# Nanobody substitutions against a PqqD family protein

The surface this nanobody covers, on a PqqD family protein from Sphingomonadaceae, combines helices, strands and connecting loops. It offers hydrophobic side chains, charged groups and backbone atoms as possible partners.

Target: MSELKLDSIVRRNPEMVSADMDGEMVMMSIEDSAYYGLNAVGSNLWEAMEEPVSVTALCDHVTRNFDIDLATCQSDVMELLTDLRERNLVQLAG

Starting nanobody: EVQLVESGGGLVQAGGSLRLSCAASGFSVSLANTYWYRQAPGKEREWVAAILIFGRTYYADSVKGRFTISRDNSKNTVYLQMNSLKPEDTAVYYCNVDPLIAPPGEFDYWGQGTQVTVSS

Modelled complex:
Amino acid sequence: MSELKLDSIVRRNPEMVSADMDGEMVMMSIEDSAYYGLNAVGSNLWEAMEEPVSVTALCDHVTRNFDIDLATCQSDVMELLTDLRERNLVQLAG
Amino acid sequence: EVQLVESGGGLVQAGGSLRLSCAASGFSVSLANTYWYRQAPGKEREWVAAILIFGRTYYADSVKGRFTISRDNSKNTVYLQMNSLKPEDTAVYYCNVDPLIAPPGEFDYWGQGTQVTVSS
Repeated sequence: MSELKLDSIVRRNPEMVSADMDGEMVMMSIEDSAYYGLNAVGSNLWEAMEEPVSVTALCDHVTRNFDIDLATCQSDVMELLTDLRERNLVQLAG
Repeated sequence: EVQLVESGGGLVQAGGSLRLSCAASGFSVSLANTYWYRQAPGKEREWVAAILIFGRTYYADSVKGRFTISRDNSKNTVYLQMNSLKPEDTAVYYCNVDPLIAPPGEFDYWGQGTQVTVSS
């Protein structure tokens, strides 16, 4: 798996079918025959990645919405994005 | 599958300290909101503390300054350090998690609880 960097561009996988169900985002991967749910934090980030966005810009979004320092944000966002990429929910764009 | 195991409860004199642990499996504690609740006999379960995704912490007024929530990602464990314990802290303490990503409808997980008894 390609290494993520702060200047990497990411986007949610456009082939995932998703719906909001009482504040929980539910997604289905036809390719993996799997269903995933995102809690409120995950749903916020899912929408932030509707269009391609740099990791740096995503971290800025997180610091504005969750009152977290930048260094902690970068570490946690990288871990989160790595997990989402392993599940094919997020892709490198371009 | 998500599992939570609390430990560290016991009997302690007023003014003493205990550290509770919530050991998790099936998800990463860094990718979950984790909460401590407590319930004394005959009372409703009440929220005590939280550590959220991205690390922000919150405390109920009754424990602020005495309790500290933290996590150790390498052990996949969340802790509640309880200092200056009072008899009114006597309760069963539960950890509760809200993981970032899970199968749909599987976001509200509870441990079995651990008893804390503070004698005067």

All structures and outcomes here come from computation, so they are plausible predictions that no measurement has checked. Residues are numbered sequentially along each chain, not by an antibody scheme, and every substitution is in the nanobody.

## F107->H

The starting design is the first running best. It cannot be placed reliably on the target, so F107 in CDR3 has no contacts to describe. What does a histidine do here?

The candidate outperforms the start in silico by a wide margin and becomes the running best. H107 hydrogen-bonds to target E24 and the backbone of G37, and packs against E24, L38 and N39. Its ring nitrogens probably satisfy polar partners that phenylalanine cannot.

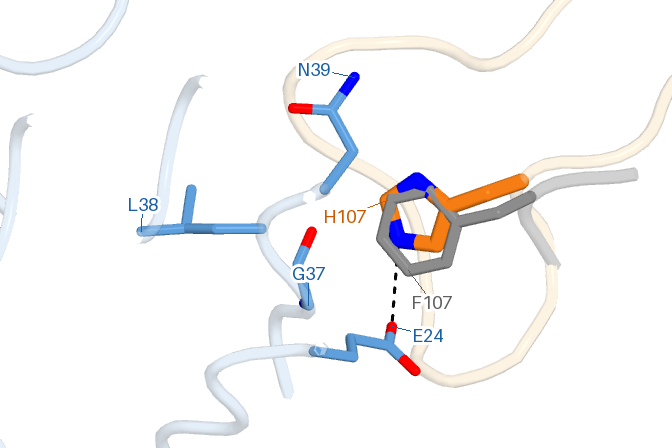
F107->H beside target E24, G37, L38 and N39, with the old side chain gray, the new one orange and target residues blue. These views use one predicted model apiece and draw its polar contacts as dashes; the discussion ignores those that don't recur across predictions.

## I101->H

I101 in CDR3 rests against target Y36, L38 and R87. Does histidine suit this position too?

The modelled interaction gets much weaker, and the nanobody loses its well-defined position. A polar ring is probably a poor match for a spot that accommodates an aliphatic side chain.

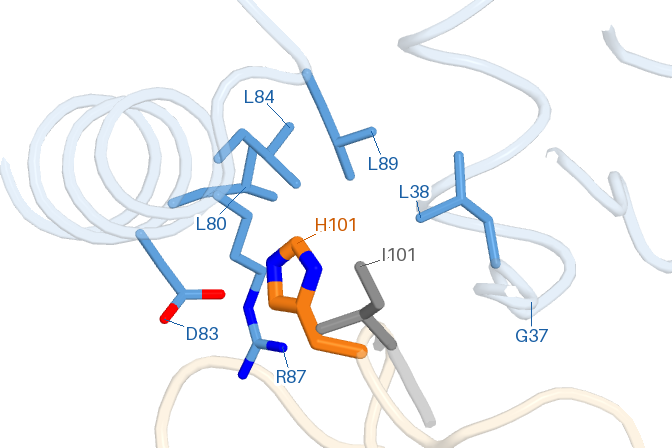
I101->H laid onto the earlier design's pose, with target G37, L38, L80, D83, L84, R87 and L89.

## G105->N

G105 in CDR3 hydrogen-bonds to target E24 through its backbone. What happens when it gains a side chain?

This candidate scores below the running best. N105 keeps the backbone bond, but the nanobody's H107 no longer packs against target E24. The loop may need glycine's flexibility to seat both residues.

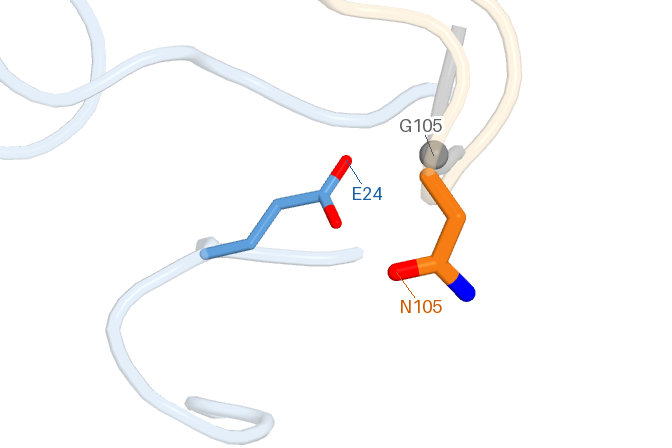
G105->N next to target E24.

## H107->M

H107 hydrogen-bonds to target E24 and G37 while touching L38 and N39. Can a flexible methionine take its place?

The substitution is predicted to be strongly deleterious, leaving no dependable model of the complex. Like phenylalanine, methionine cannot supply the histidine's hydrogen bonds, which suggests that hydrophobic bulk is not enough here.

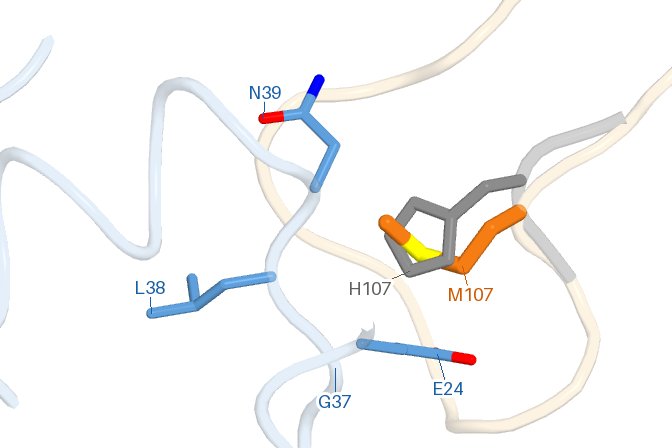
H107->M among target E24, G37, L38 and N39.

## R56->Y

R56 in CDR2 lies against target D67 and forms a salt bridge with it. How does an aromatic residue compare?

It underperforms in silico. Y56 packs against target F66, but the salt bridge is gone. In CDR3, L100 also loses touch with target V41 and G42, and H107 stops packing against E24. The new aromatic contact apparently does not repay these losses.

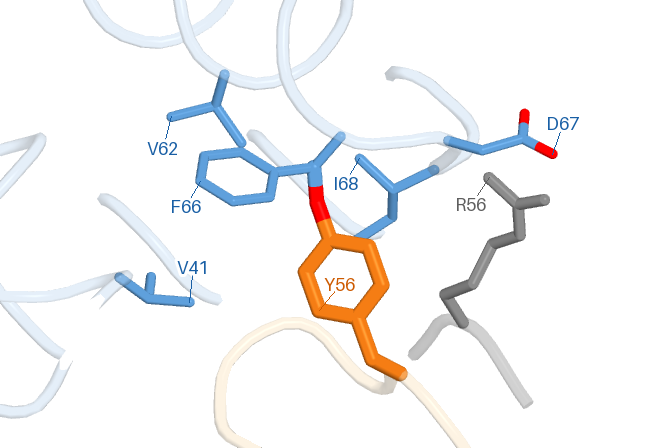
R56->Y with target V41, V62, F66, D67 and I68.

## L100->G + I101->W

L100 in CDR3 makes a backbone-to-backbone hydrogen bond with target N39 and touches V41, G42 and L80. Its neighbor I101 meets target Y36, L38 and R87. What follows from shrinking one and enlarging the other?

The pair scores far below the running best, and its placement becomes uncertain. Glycine gives up the leucine's packing and tryptophan may be too large, but their effects cannot be separated.

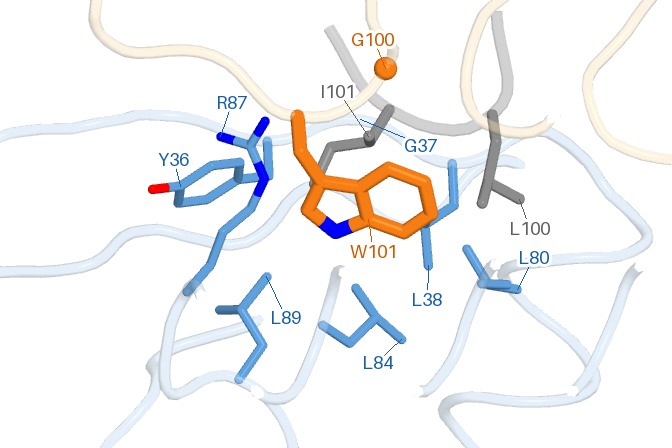
L100->G + I101->W near target Y36, G37, L38, L80, L84, R87 and L89.

## F54->W + R56->S

F54 in CDR2 sits in a largely hydrophobic pocket of target V41, L45, V62, F66, I68, D76, V77 and L80, while R56 pairs with target D67. How does the design fare with a larger ring and a short polar residue?

The modelled interaction gets far weaker, with no clear binding mode. Tryptophan may overfill the pocket, and serine cannot form the salt bridge. Either or both could be responsible.

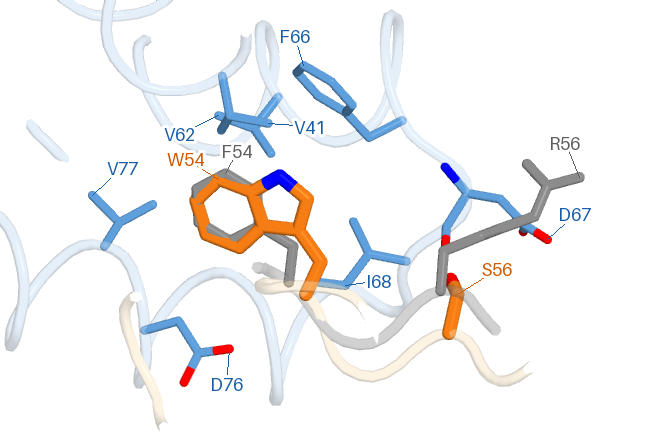
F54->W + R56->S with target V41, V62, F66, D67, I68, D76 and V77.

## P104->H

P104 in CDR3 nestles against target V26, Y35 and Y36. Is one ring as good as another here?

Histidine underperforms heavily in silico. Of those target residues, it touches only Y35. The nanobody also loses the bond from G105 to target E24, the packing of H107 against E24, and the contact of L100 with V41. Proline probably both fits this patch and shapes the loop around it.

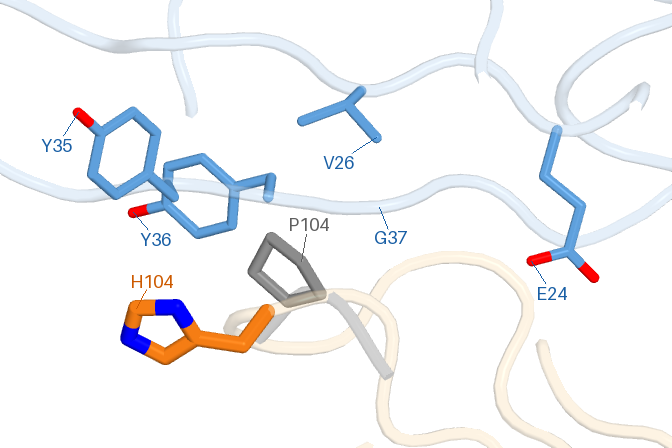
P104->H beside target E24, V26, Y35, Y36 and G37.

## G105->I

G105 contributes a backbone hydrogen bond to target E24. What is the effect of a branched hydrophobic residue?

A large drop follows: the candidate scores well below the running best and cannot be positioned with confidence. Isoleucine restricts the backbone more than asparagine does, so the two results together suggest that this turn needs glycine's freedom.

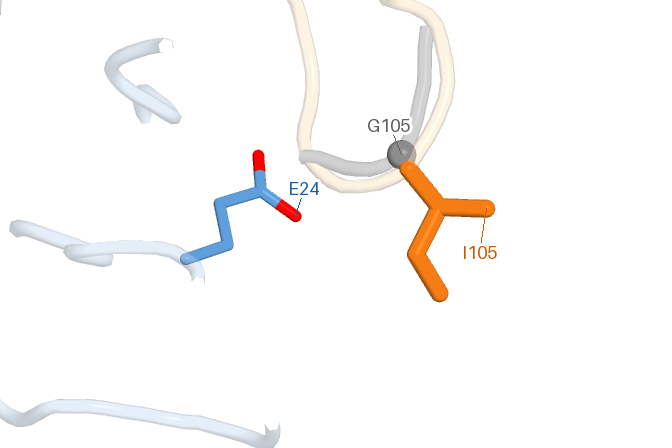
G105->I next to target E24.

## F54->W + L100->E

F54 occupies the pocket between the target's helices, and L100 touches target V41, G42 and L80 while bonding to the N39 backbone. How do tryptophan and glutamate fare together?

They are predicted to be highly deleterious, and no trustworthy placement remains. Glutamate would bring a charge onto a hydrophobic surface. Tryptophan at 54 has now appeared in two much weaker models, but never alone, so its own effect stays uncertain.

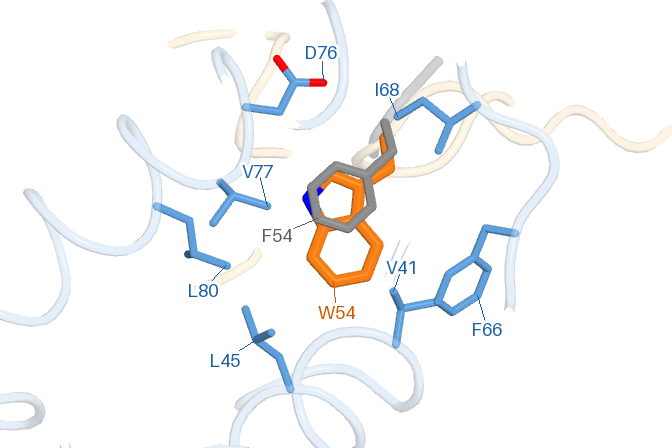
F54->W among target V41, L45, F66, I68, D76, V77 and L80.

## I53->Y + P99->N

I53 in CDR2 touches target V41, and the backbone of P99 in CDR3 hydrogen-bonds to target N39. What comes of making both more polar?

The candidate falls far short of the running best in silico, with its position on the target unresolved. Tyrosine might crowd the area around target V41, or asparagine might alter the loop. The pair does not reveal which.

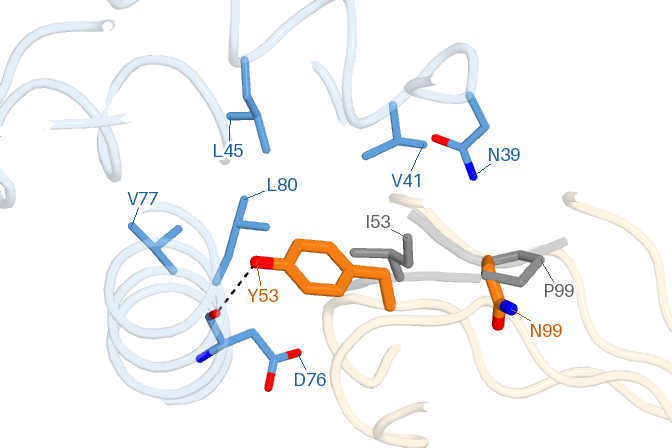
I53->Y + P99->N with target N39, V41, L45, D76, V77 and L80.

## S28->N + H107->T

S28 in CDR1 only grazes target E79, whereas H107 engages target E24, G37, L38 and N39. Can asparagine and threonine serve in these roles?

The modelled interaction weakens sharply, and the complex is no longer well defined. Threonine is polar but probably too short to bridge the histidine's partners. That fits the other results at 107, although S28->N may contribute.

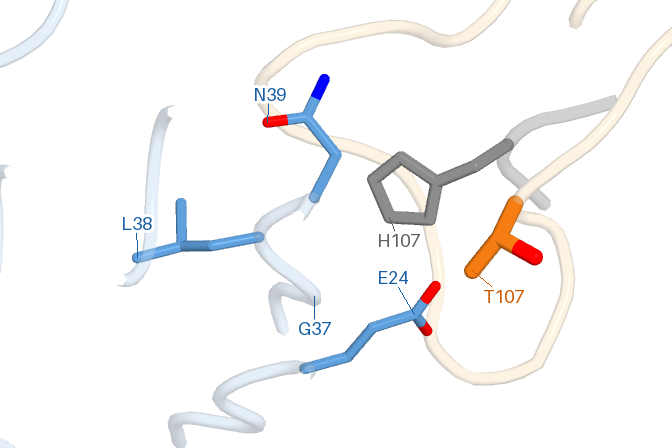
H107->T among target E24, G37, L38 and N39.

## I101->V

I101 packs against target Y36, L38 and R87. What does removing a single carbon do?

The substitution is predicted to be beneficial and joins H107 in the running best. V101 touches the same target residues, so the contacts alone do not explain the gain. A tight space would be consistent with this result and with those for histidine and tryptophan.

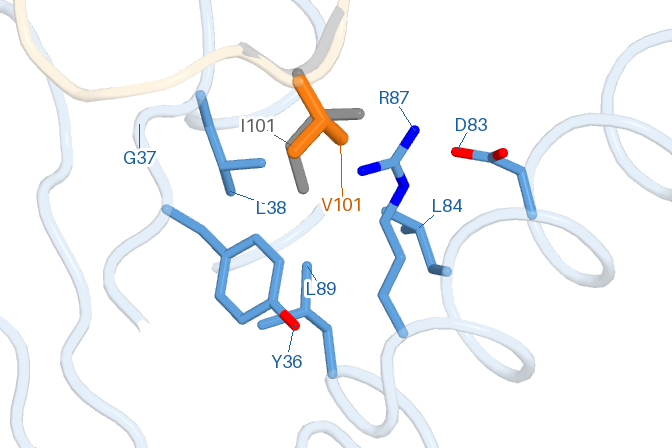
I101->V with target Y36, G37, L38, D83, L84, R87 and L89.

## S28->R + P99->V

S28 makes only marginal contact with target E79, and P99 bonds to target N39 through its backbone. How do arginine and valine change the picture?

The modelled interaction gets stronger, and both substitutions are carried forward. R28 forms a salt bridge with target E79 and V99 keeps the backbone bond, though L100 loses its contact with target V41. The new charge pair is a plausible cause, but neither substitution is tested alone.

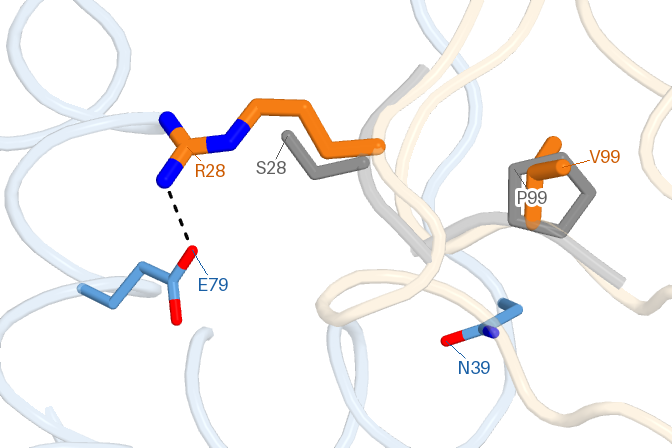
S28->R + P99->V with target N39 and E79.

## P104->Y

In the running best, P104 still lies against target V26, Y35 and Y36. What does tyrosine make of this patch?

It scores below proline. Y104 touches target V26 and Y35 and adds a backbone-to-backbone hydrogen bond with Y35, but gives up Y36. Both G105 and H107 lose their hydrogen bonds to target E24, and H107 no longer packs against it. As with histidine, replacing proline seems to disturb the loop's hold on that glutamate.

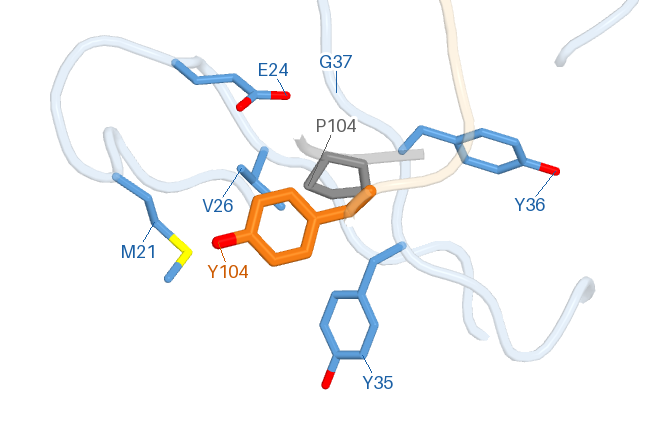
P104->Y beside target M21, E24, V26, Y35, Y36 and G37.

## D98->K

D98 in CDR3 packs against target N39 and hydrogen-bonds to it through the backbone. What happens when the charge is reversed?

The candidate underperforms severely in silico and has no reliable placement. The contacts show no salt bridge to lose, so the cause is unclear. Aspartate may help maintain the loop's shape near target N39.

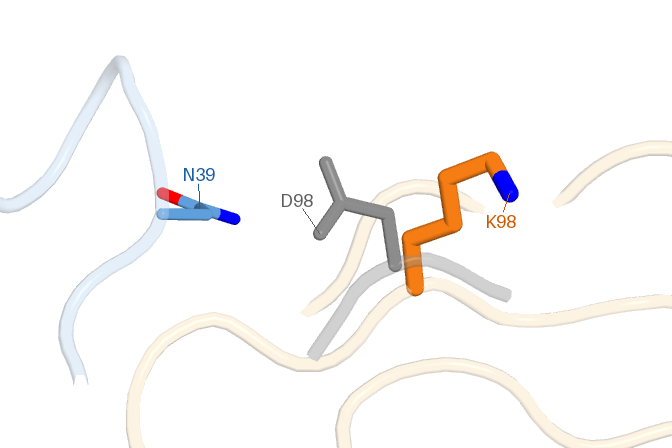
D98->K next to target N39.

## What this target wants from a binder

The best design overall carries S28->R + P99->V + I101->V + F107->H. It scores far above the start, and its predicted interface is well defined.

Final nanobody: EVQLVESGGGLVQAGGSLRLSCAASGFRVSLANTYWYRQAPGKEREWVAAILIFGRTYYADSVKGRFTISRDNSKNTVYLQMNSLKPEDTAVYYCNVDVLVAPPGEHDYWGQGTQVTVSS

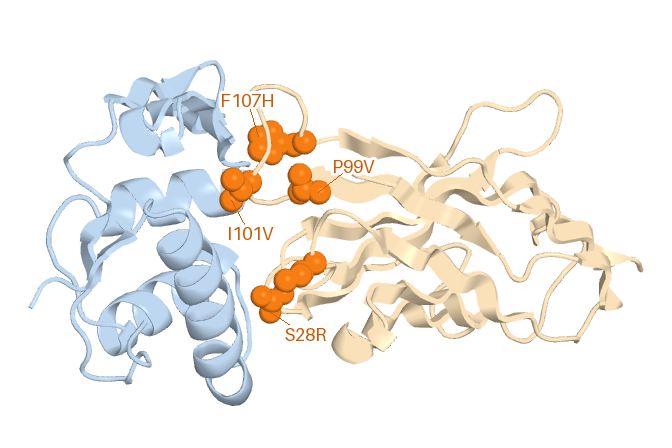
The final complex, with the target pale blue, the nanobody pale orange and side chains that differ from the start as orange spheres.

The predictions favor a CDR3 that follows the target's backbone. Nanobody residues 98 to 100 hydrogen-bond to target N39, and A102 pairs with the backbone of target G37. Histidine at 107, the source of the largest gain, links target E24 and G37. Proline at 104 and glycine at 105 appear to keep the loop aligned with that glutamate, while position 101 does best with a small aliphatic side chain.

On the helices, the models favor keeping the nanobody's F54 in its hydrophobic pocket, with I53 against target V41, and L31 and L100 against target L80. At the edges, arginines at 28 and 56 pair with target E79 and D67, and the nanobody's S30 adds a hydrogen bond to E79.

The predictions argue against nonpolar residues at 107, histidine at 101, aromatic rings at 56 or 104, side chains at 105 and lysine at 98. Larger rings at 53, 54 or 101, and glycine or glutamate at 100, also look unfavorable, though that evidence comes only from paired substitutions.